Engineer: The target is the chaperone NapD from Bacillaceae.

Target sequence: MVVSGYYIDTIEGKALSAAIAIGKIKGVDVRHIEENKKIMVIIESDTPGQNDTISDSLKYIDGVLSTSVVYSNYNGK

Starting minibinder: DVVVELVREFAKSSGMGDDFERVSEVLNRDDPDEEELEEAIKLGIDLLFPVNSYLAKNPSPDYRAIRSELHRIADSLQERYARARAA

A model of the two together, with the target as the first chain:
Amino acid sequence: MVVSGYYIDTIEGKALSAAIAIGKIKGVDVRHIEENKKIMVIIESDTPGQNDTISDSLKYIDGVLSTSVVYSNYNGK
Amino acid sequence: DVVVELVREFAKSSGMGDDFERVSEVLNRDDPDEEELEEAIKLGIDLLFPVNSYLAKNPSPDYRAIRSELHRIADSLQERYARARAA
């Protein structure tokens, strides 16, 4: 299993709508939503390339300002 | 030993004491199954979120040690997961 954890910062008030959109992505598990502006996710995939594709796509979700890696078992190679 | 107690105290203070005890239980089990290992991996990663949030704002040797230990735990659980799946 390839797994990573990401902190996602959102525009104030858009965390819930972004989390709904993000939770529809295959391989993404929304763990927690904090203070209407932060989302915490775990991403599972079969390959590091798939994991990178999924994590990179989070940046295009409406309301997402930035993403930060918290854990990665493949070191982002 | 000292670092594990730091992780335990951090987990308790963050309201995640039960989560850490579950991770520890799975780590110490002789023959955990894939479902238990997957659960424990995710719980271990859950503990990293507040640690990384704190460290992003404040340098802390203790929190860096906690982060390192949680990474080691998550990596260890994943190695065991790979073995269980291959069996």
């Amino acid at each position: 299993m390839v797994v990573s954890g990401y902190y996602i910062d959102t525009i104030e008030g858009k965390a819930l709508s972004a989390a709904i959109a993000i939770g529809k992505i295959k391989g993404v598990d929304v763990r927690h939503i904090e203070e209407n502006k932060k989302i915490m996710v775990i991403i599972e995939s079969d390959t590091p390339g798939q994991n990178d594709t999924i994590s990179d796509s989070l940046k295009y979700i409406d309301g997402v300002l930035s993403t930060s890696v918290v854990y990665s078992n493949y070191n982002g190679k | 030993d000292v670092v594990v107690e730091l992780v335990r105290e951090f987990a308790k203070s963050s309201g995640m004491g039960d989560d850490f005890e579950r991770v520890s239980e799975v780590l110490n089990r002789d023959d955990p199954d894939e479902e238990e290992l997957e659960e424990a991996i995710k719980l271990g990663i859950d503990l990293l979120f507040p640690v990384n949030s704190y460290l992003a704002k404040n340098p802390s040797p203790d929190y860096r040690a906690i982060r390192s230990e949680l990474h080691r735990i998550a990596d260890s659980l994943q190695e065991r997961y790979a073995r269980a799946r291959a069996a």

Analyst: All structures and binding effects discussed here are computed, not measured.

Engineer: Binder K42, on helix 3, forms salt bridges with target D29 and E44 and rests against R31 and I42. How does K42T affect the thermodynamic favourability of binding?

Analyst: It is predicted to go down. Threonine still touches target R31 and I42, but both salt bridges vanish. It is probably too short to reach the acidic pair. We keep lysine.

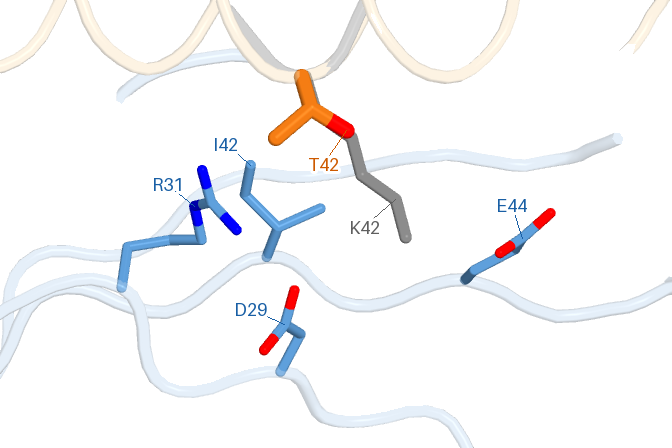
K42T beside target D29, R31, I42 and E44, with the old side chain gray, the new one orange and target residues blue. Dashes in these pictures mark polar contacts in a single prediction; a bond that most other predictions lack is treated as absent in the text.

Engineer: The next mutant combines L43E, D46E and Q78H. Binder L43 grazes target R31, D46 pairs with that arginine, and Q78, on helix 4, hydrogen-bonds to target Y71 and N73. What happens to complex formation?

Analyst: It is predicted to be strongly disfavoured. No reliable bound arrangement emerges, so contacts cannot explain the loss or single out a mutation. The parent sequence stands.

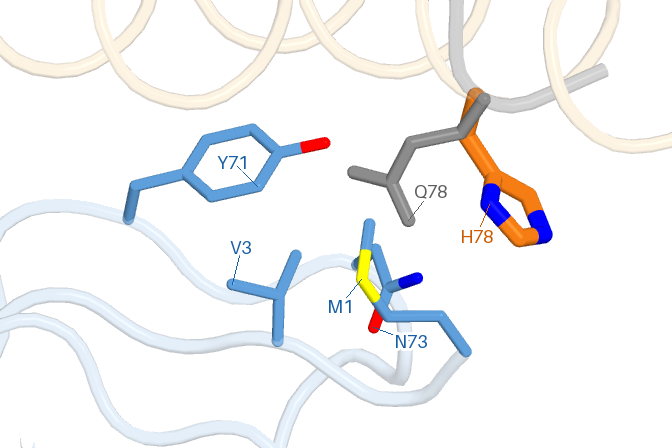
Q78H, overlaid on the earlier design's pose, with target M1, V3, Y71 and N73.

Engineer: Now I45F, H71N and Q78I. Binder I45 sits against target V3, I42 and Y71, while binder H71 and Q78 also contact that tyrosine. Is this a stronger binder than the parent sequence, or a weaker one?

Analyst: A far weaker one, by prediction, and it is dropped. Its placement on the target is uncertain, and the three effects cannot be separated.

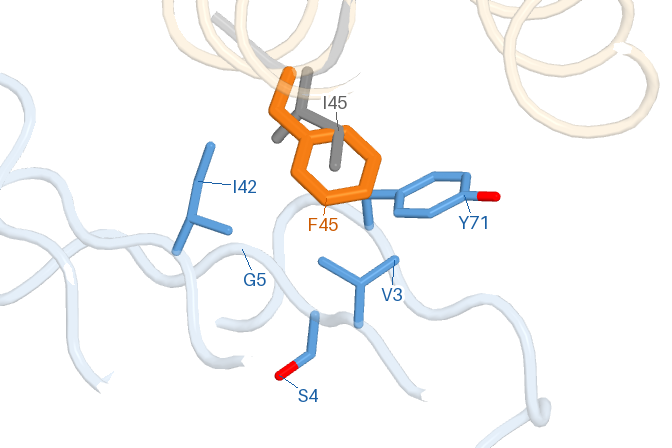
I45F, overlaid on the earlier design's pose, with target V3, S4, G5, I42 and Y71.

Engineer: K42Y replaces the lysine bridging target D29 and E44. What does it do to affinity?

Analyst: It raises predicted affinity and joins the parent sequence. Tyrosine lies against target R31 and I42 and hydrogen-bonds to E44. A positive charge seems unnecessary here: the ring probably offers a broad packing surface while its hydroxyl still reaches an acid.

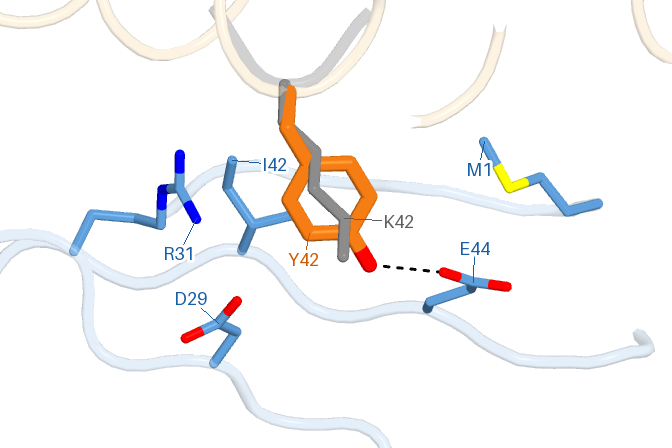
K42Y with target M1, D29, R31, I42 and E44.

Engineer: Binder Q78 now touches and hydrogen-bonds to target N73. True or false: Q78I alone would favour binding.

Analyst: True, as modelled, so it is carried forward. Isoleucine gives up the hydrogen bond but nestles against target V3, Y71 and N73, suggesting that this patch rewards nonpolar contact. Its presence in the rejected triple mutant shows how a combination can hide a useful mutation.

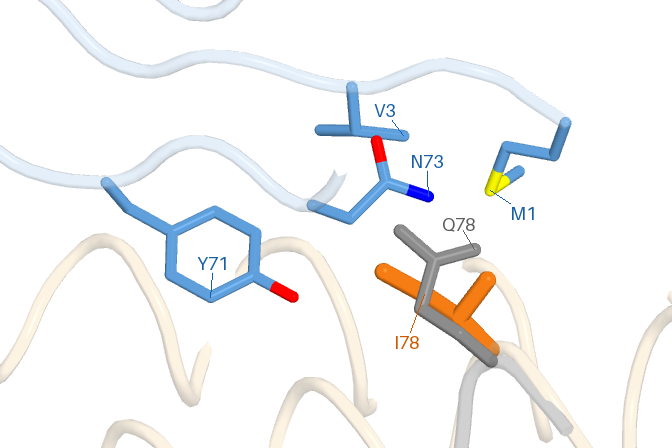
Q78I with target M1, V3, Y71 and N73.

Engineer: Consider Y42K, L43Y and F49M, all on helix 3. Binder Y42 contacts target D29, R31, I42 and E44, binder L43 brushes target R31, and binder F49 covers target G5, Y6, Y7, M40 and V70. How does the favourability of binding change?

Analyst: It is predicted to fall sharply, so none is kept. Lysine pairs with target D29 but sits near positive R31, which the new tyrosine only skims. Methionine meets target Y7, H32, E34 and M40, leaving G5, Y6 and V70. Losing two interface rings plausibly hurts, though F49M's share is not isolated.

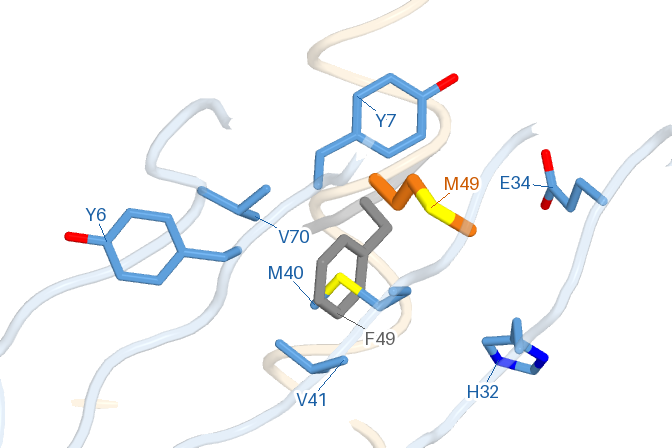
F49M with target Y6, Y7, H32, E34, M40, V41 and V70.

Engineer: Binder H71, on helix 4, leans on target Y71. Predict the effect of H71W on complex formation.

Analyst: It is expected to be essentially unaffected. Tryptophan touches target Y71, S72, G76 and K77 and hydrogen-bonds to the V70 backbone. The contacts do not explain why this brings no gain. Histidine stays.

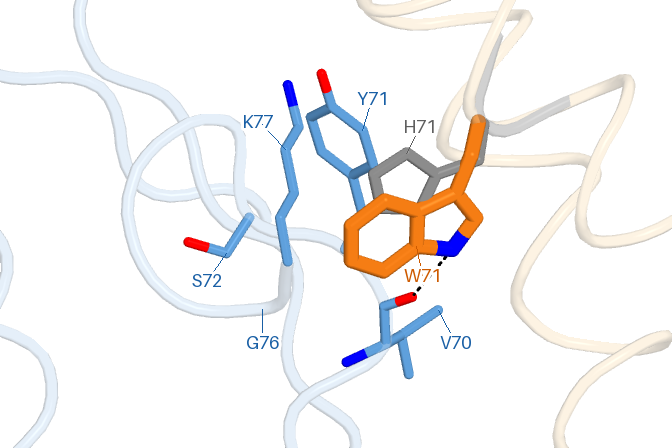
H71W with target V70, Y71, S72, G76 and K77.

Engineer: Binder N52, on helix 3, touches target V70. Is the N52M mutant a stronger binder or a weaker one?

Analyst: Neither; it is predicted to bind about equally and is not adopted. Methionine meets the same valine, so its longer, greasier side chain apparently finds nothing more to grip.

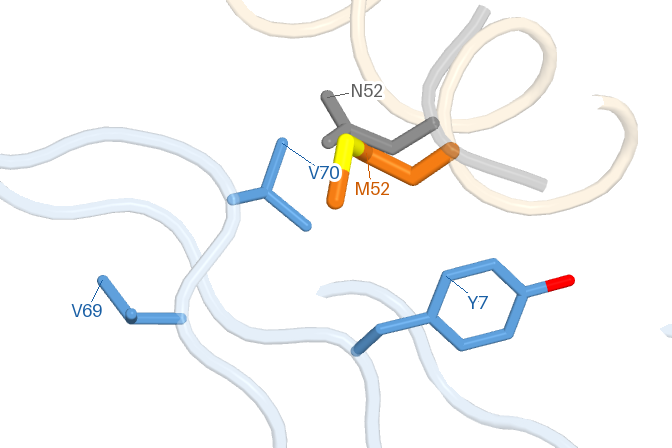
N52M with target Y7, V69 and V70.

Engineer: Neighbouring binder S53 rests on target Y7. What does S53E do to affinity?

Analyst: Nothing meaningful; computed affinity holds steady. Glutamate adds a hydrogen bond to target Y7 and a salt bridge to target K38, but also approaches target E34. That repulsion may cancel the gains. Serine remains.

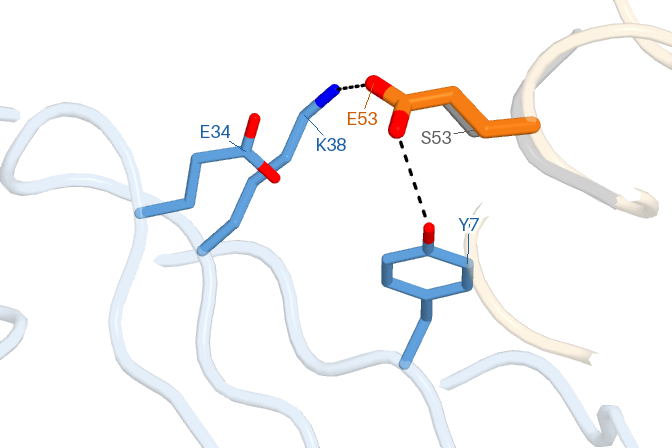
S53E with target Y7, E34 and K38.

Engineer: Binder D46, on helix 3, forms a salt bridge with target R31. True or false: D46S would favour binding.

Analyst: False; it is predicted to disfavour binding. Serine hydrogen-bonds to the arginine, but a neutral hydroxyl is probably a poorer partner than a carboxylate. Binder N52 also loses touch with target V70. We retain aspartate.

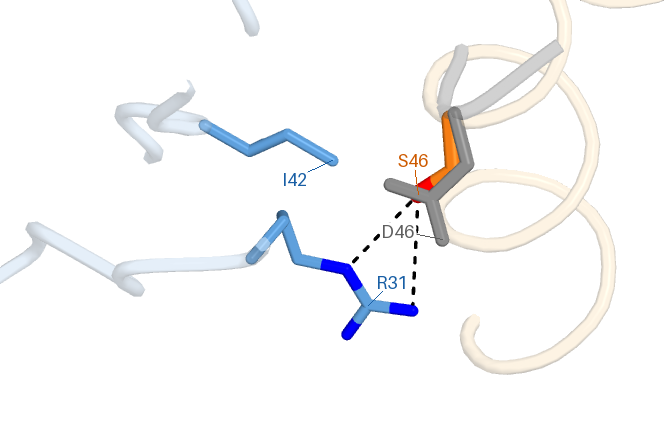
D46S with target R31 and I42.

Engineer: H71F replaces the binder histidine lying against target Y71. How is the favourability of binding affected?

Analyst: It is about unchanged in the prediction, so the parent sequence stands. Phenylalanine contacts the same tyrosine. Three different rings fare alike here, suggesting that any of them supplies enough packing.

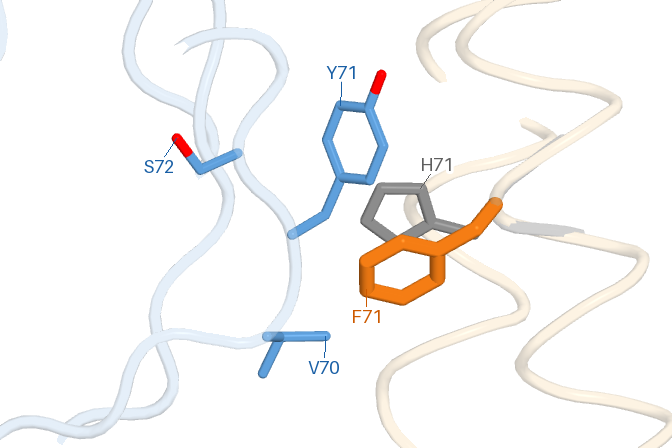
H71F with target V70, Y71 and S72.

Engineer: Binder I45, on helix 3, currently contacts target I42 and Y71. What do you predict for complex formation with I45L?

Analyst: It is predicted to be disfavoured, so isoleucine stays. Leucine keeps both partners, while binder F49 trades target Y7 for I42, and binder S53 and H71 gain hydrogen bonds. Those contacts do not readily explain the decline; isoleucine's branching may simply fit the target's strands better.

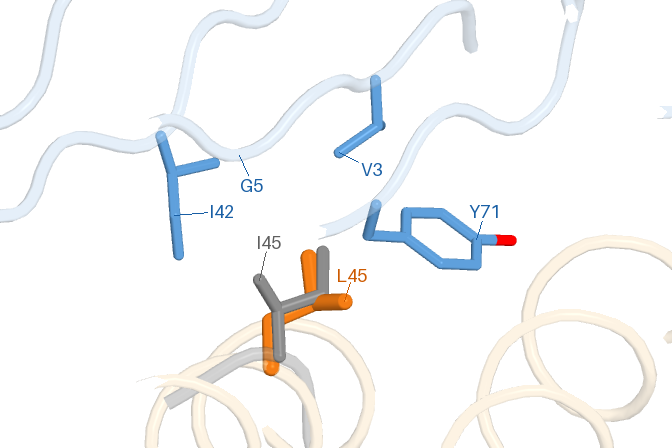
I45L with target V3, G5, I42 and Y71.

Engineer: Binder E38, on helix 3, touches target M1 and lies near target E44, another acid. Does E38R make a stronger binder or a weaker one?

Analyst: A stronger one, by prediction, and it enters the parent sequence. Arginine keeps the contact with target M1 and forms a salt bridge with E44, likely turning repulsion into attraction. Binder H71 also gains a hydrogen bond to the backbone of target V70.

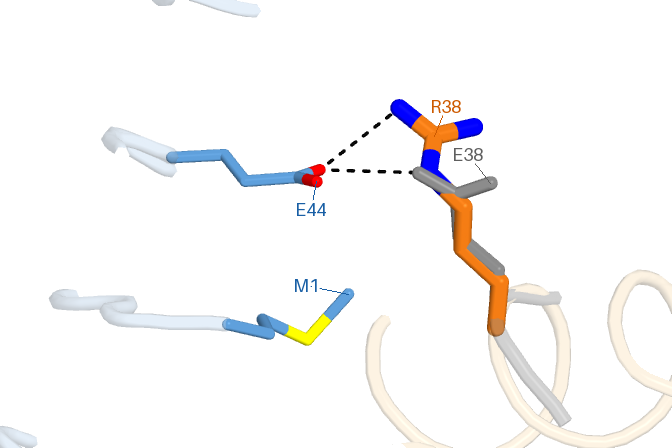
E38R with target M1 and E44.

Engineer: Take R29K, Y42T and S53G together. Binder R29, in a loop, has no stable target contact. Binder Y42 spans target D29, R31, I42 and E44, and binder S53 touches target Y7. What happens to affinity?

Analyst: Predicted affinity drops, and the mutant is set aside. Threonine retains only target R31, and neither lysine nor glycine holds a contact. Binder R38, I45 and H71 also lose interactions. Y42T is a plausible cause, given the earlier threonine result, but glycine could also destabilise the helix.

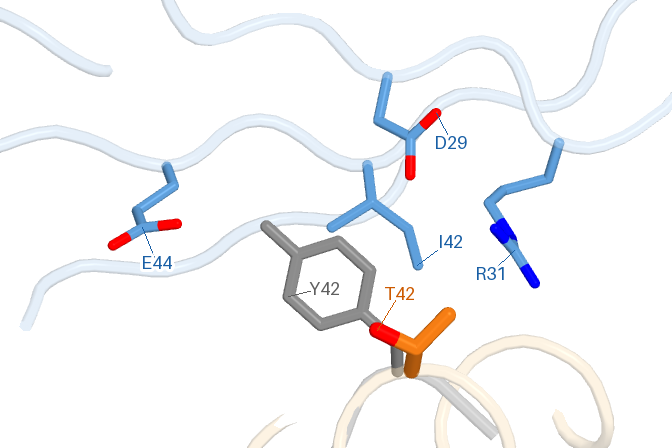
Y42T with target D29, R31, I42 and E44.

Engineer: Binder E35, on helix 3, makes no lasting contact with the target. True or false: E35D would favour binding.

Analyst: False; binding is expected to stay much the same. Aspartate finds no partner either, which probably explains the indifference. Glutamate is kept.

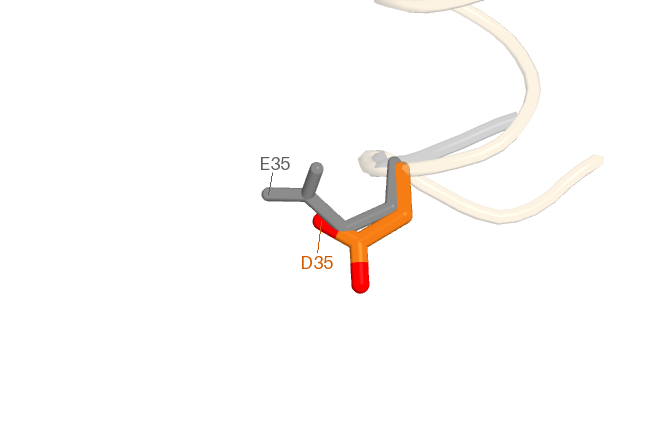
E35D, with no target residue near enough to draw.

Engineer: Now D30P, N52T and Y81R. Binder D30 is a loop residue without a regular target partner, N52 touches target V70, and binder Y81, on helix 4, rests on target M1. How does the favourability of binding respond?

Analyst: It is predicted to go up, and all three are kept. Proline does not engage the target, threonine still meets target V70, and arginine keeps target M1 while pairing with E44. Binder R38 switches its salt bridge to target D29, and target M1 exchanges binder R38 and I41 for I78. Pairing both acids may help, as may a stiffer loop, but no mutation can take sole credit.

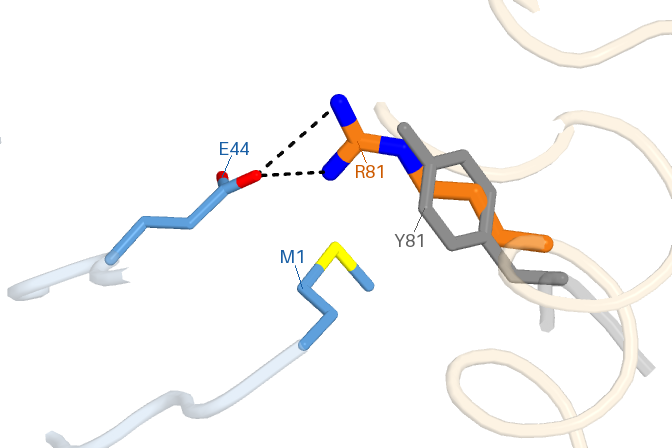
Y81R with target M1 and E44.

Engineer: Which design is best overall?

Analyst: The one carrying D30P, E38R, K42Y, N52T, Q78I and Y81R. It is predicted to bind far better than the start, with a confidently modelled interface.

Final sequence: DVVVELVREFAKSSGMGDDFERVSEVLNRPDPDEEELREAIYLGIDLLFPVTSYLAKNPSPDYRAIRSELHRIADSLIERRARARAA

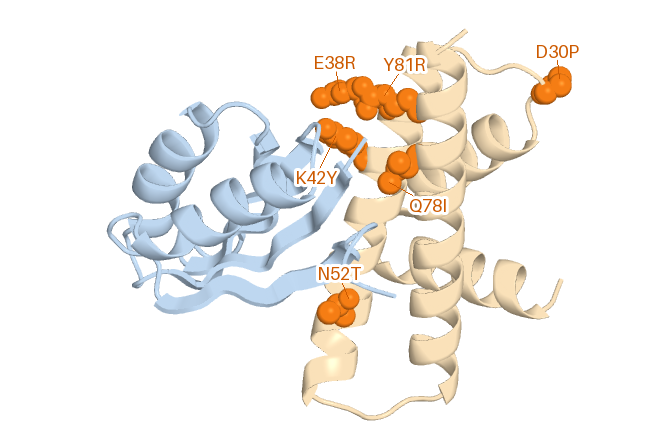
The final complex, with the target pale blue, the binder pale orange and side chains that differ from the start as orange spheres.

Engineer: What does this target want from a binder?

Analyst: The predictions favour two helices laying nonpolar side chains across the target's strands. Binder I45 meets target I42 and Y71, binder F49 covers the patch around target G5 and M40, and isoleucine at binder 78 reaches target V3. Binder L48, H71, A74 and I78 gather around target Y71, to which binder D75 hydrogen-bonds.

Beside that core, they favour tyrosine at binder 42, aspartate at 46 facing target R31, and arginine at 38, perhaps also at 81, facing target D29 and E44.

They argue against threonine at binder 42, leucine at 45, serine at 46, glutamate at 38 and, less certainly, losing the ring at 49. The larger side chains tried at 52, 53 and 71 bring no predicted benefit, even where they add contacts.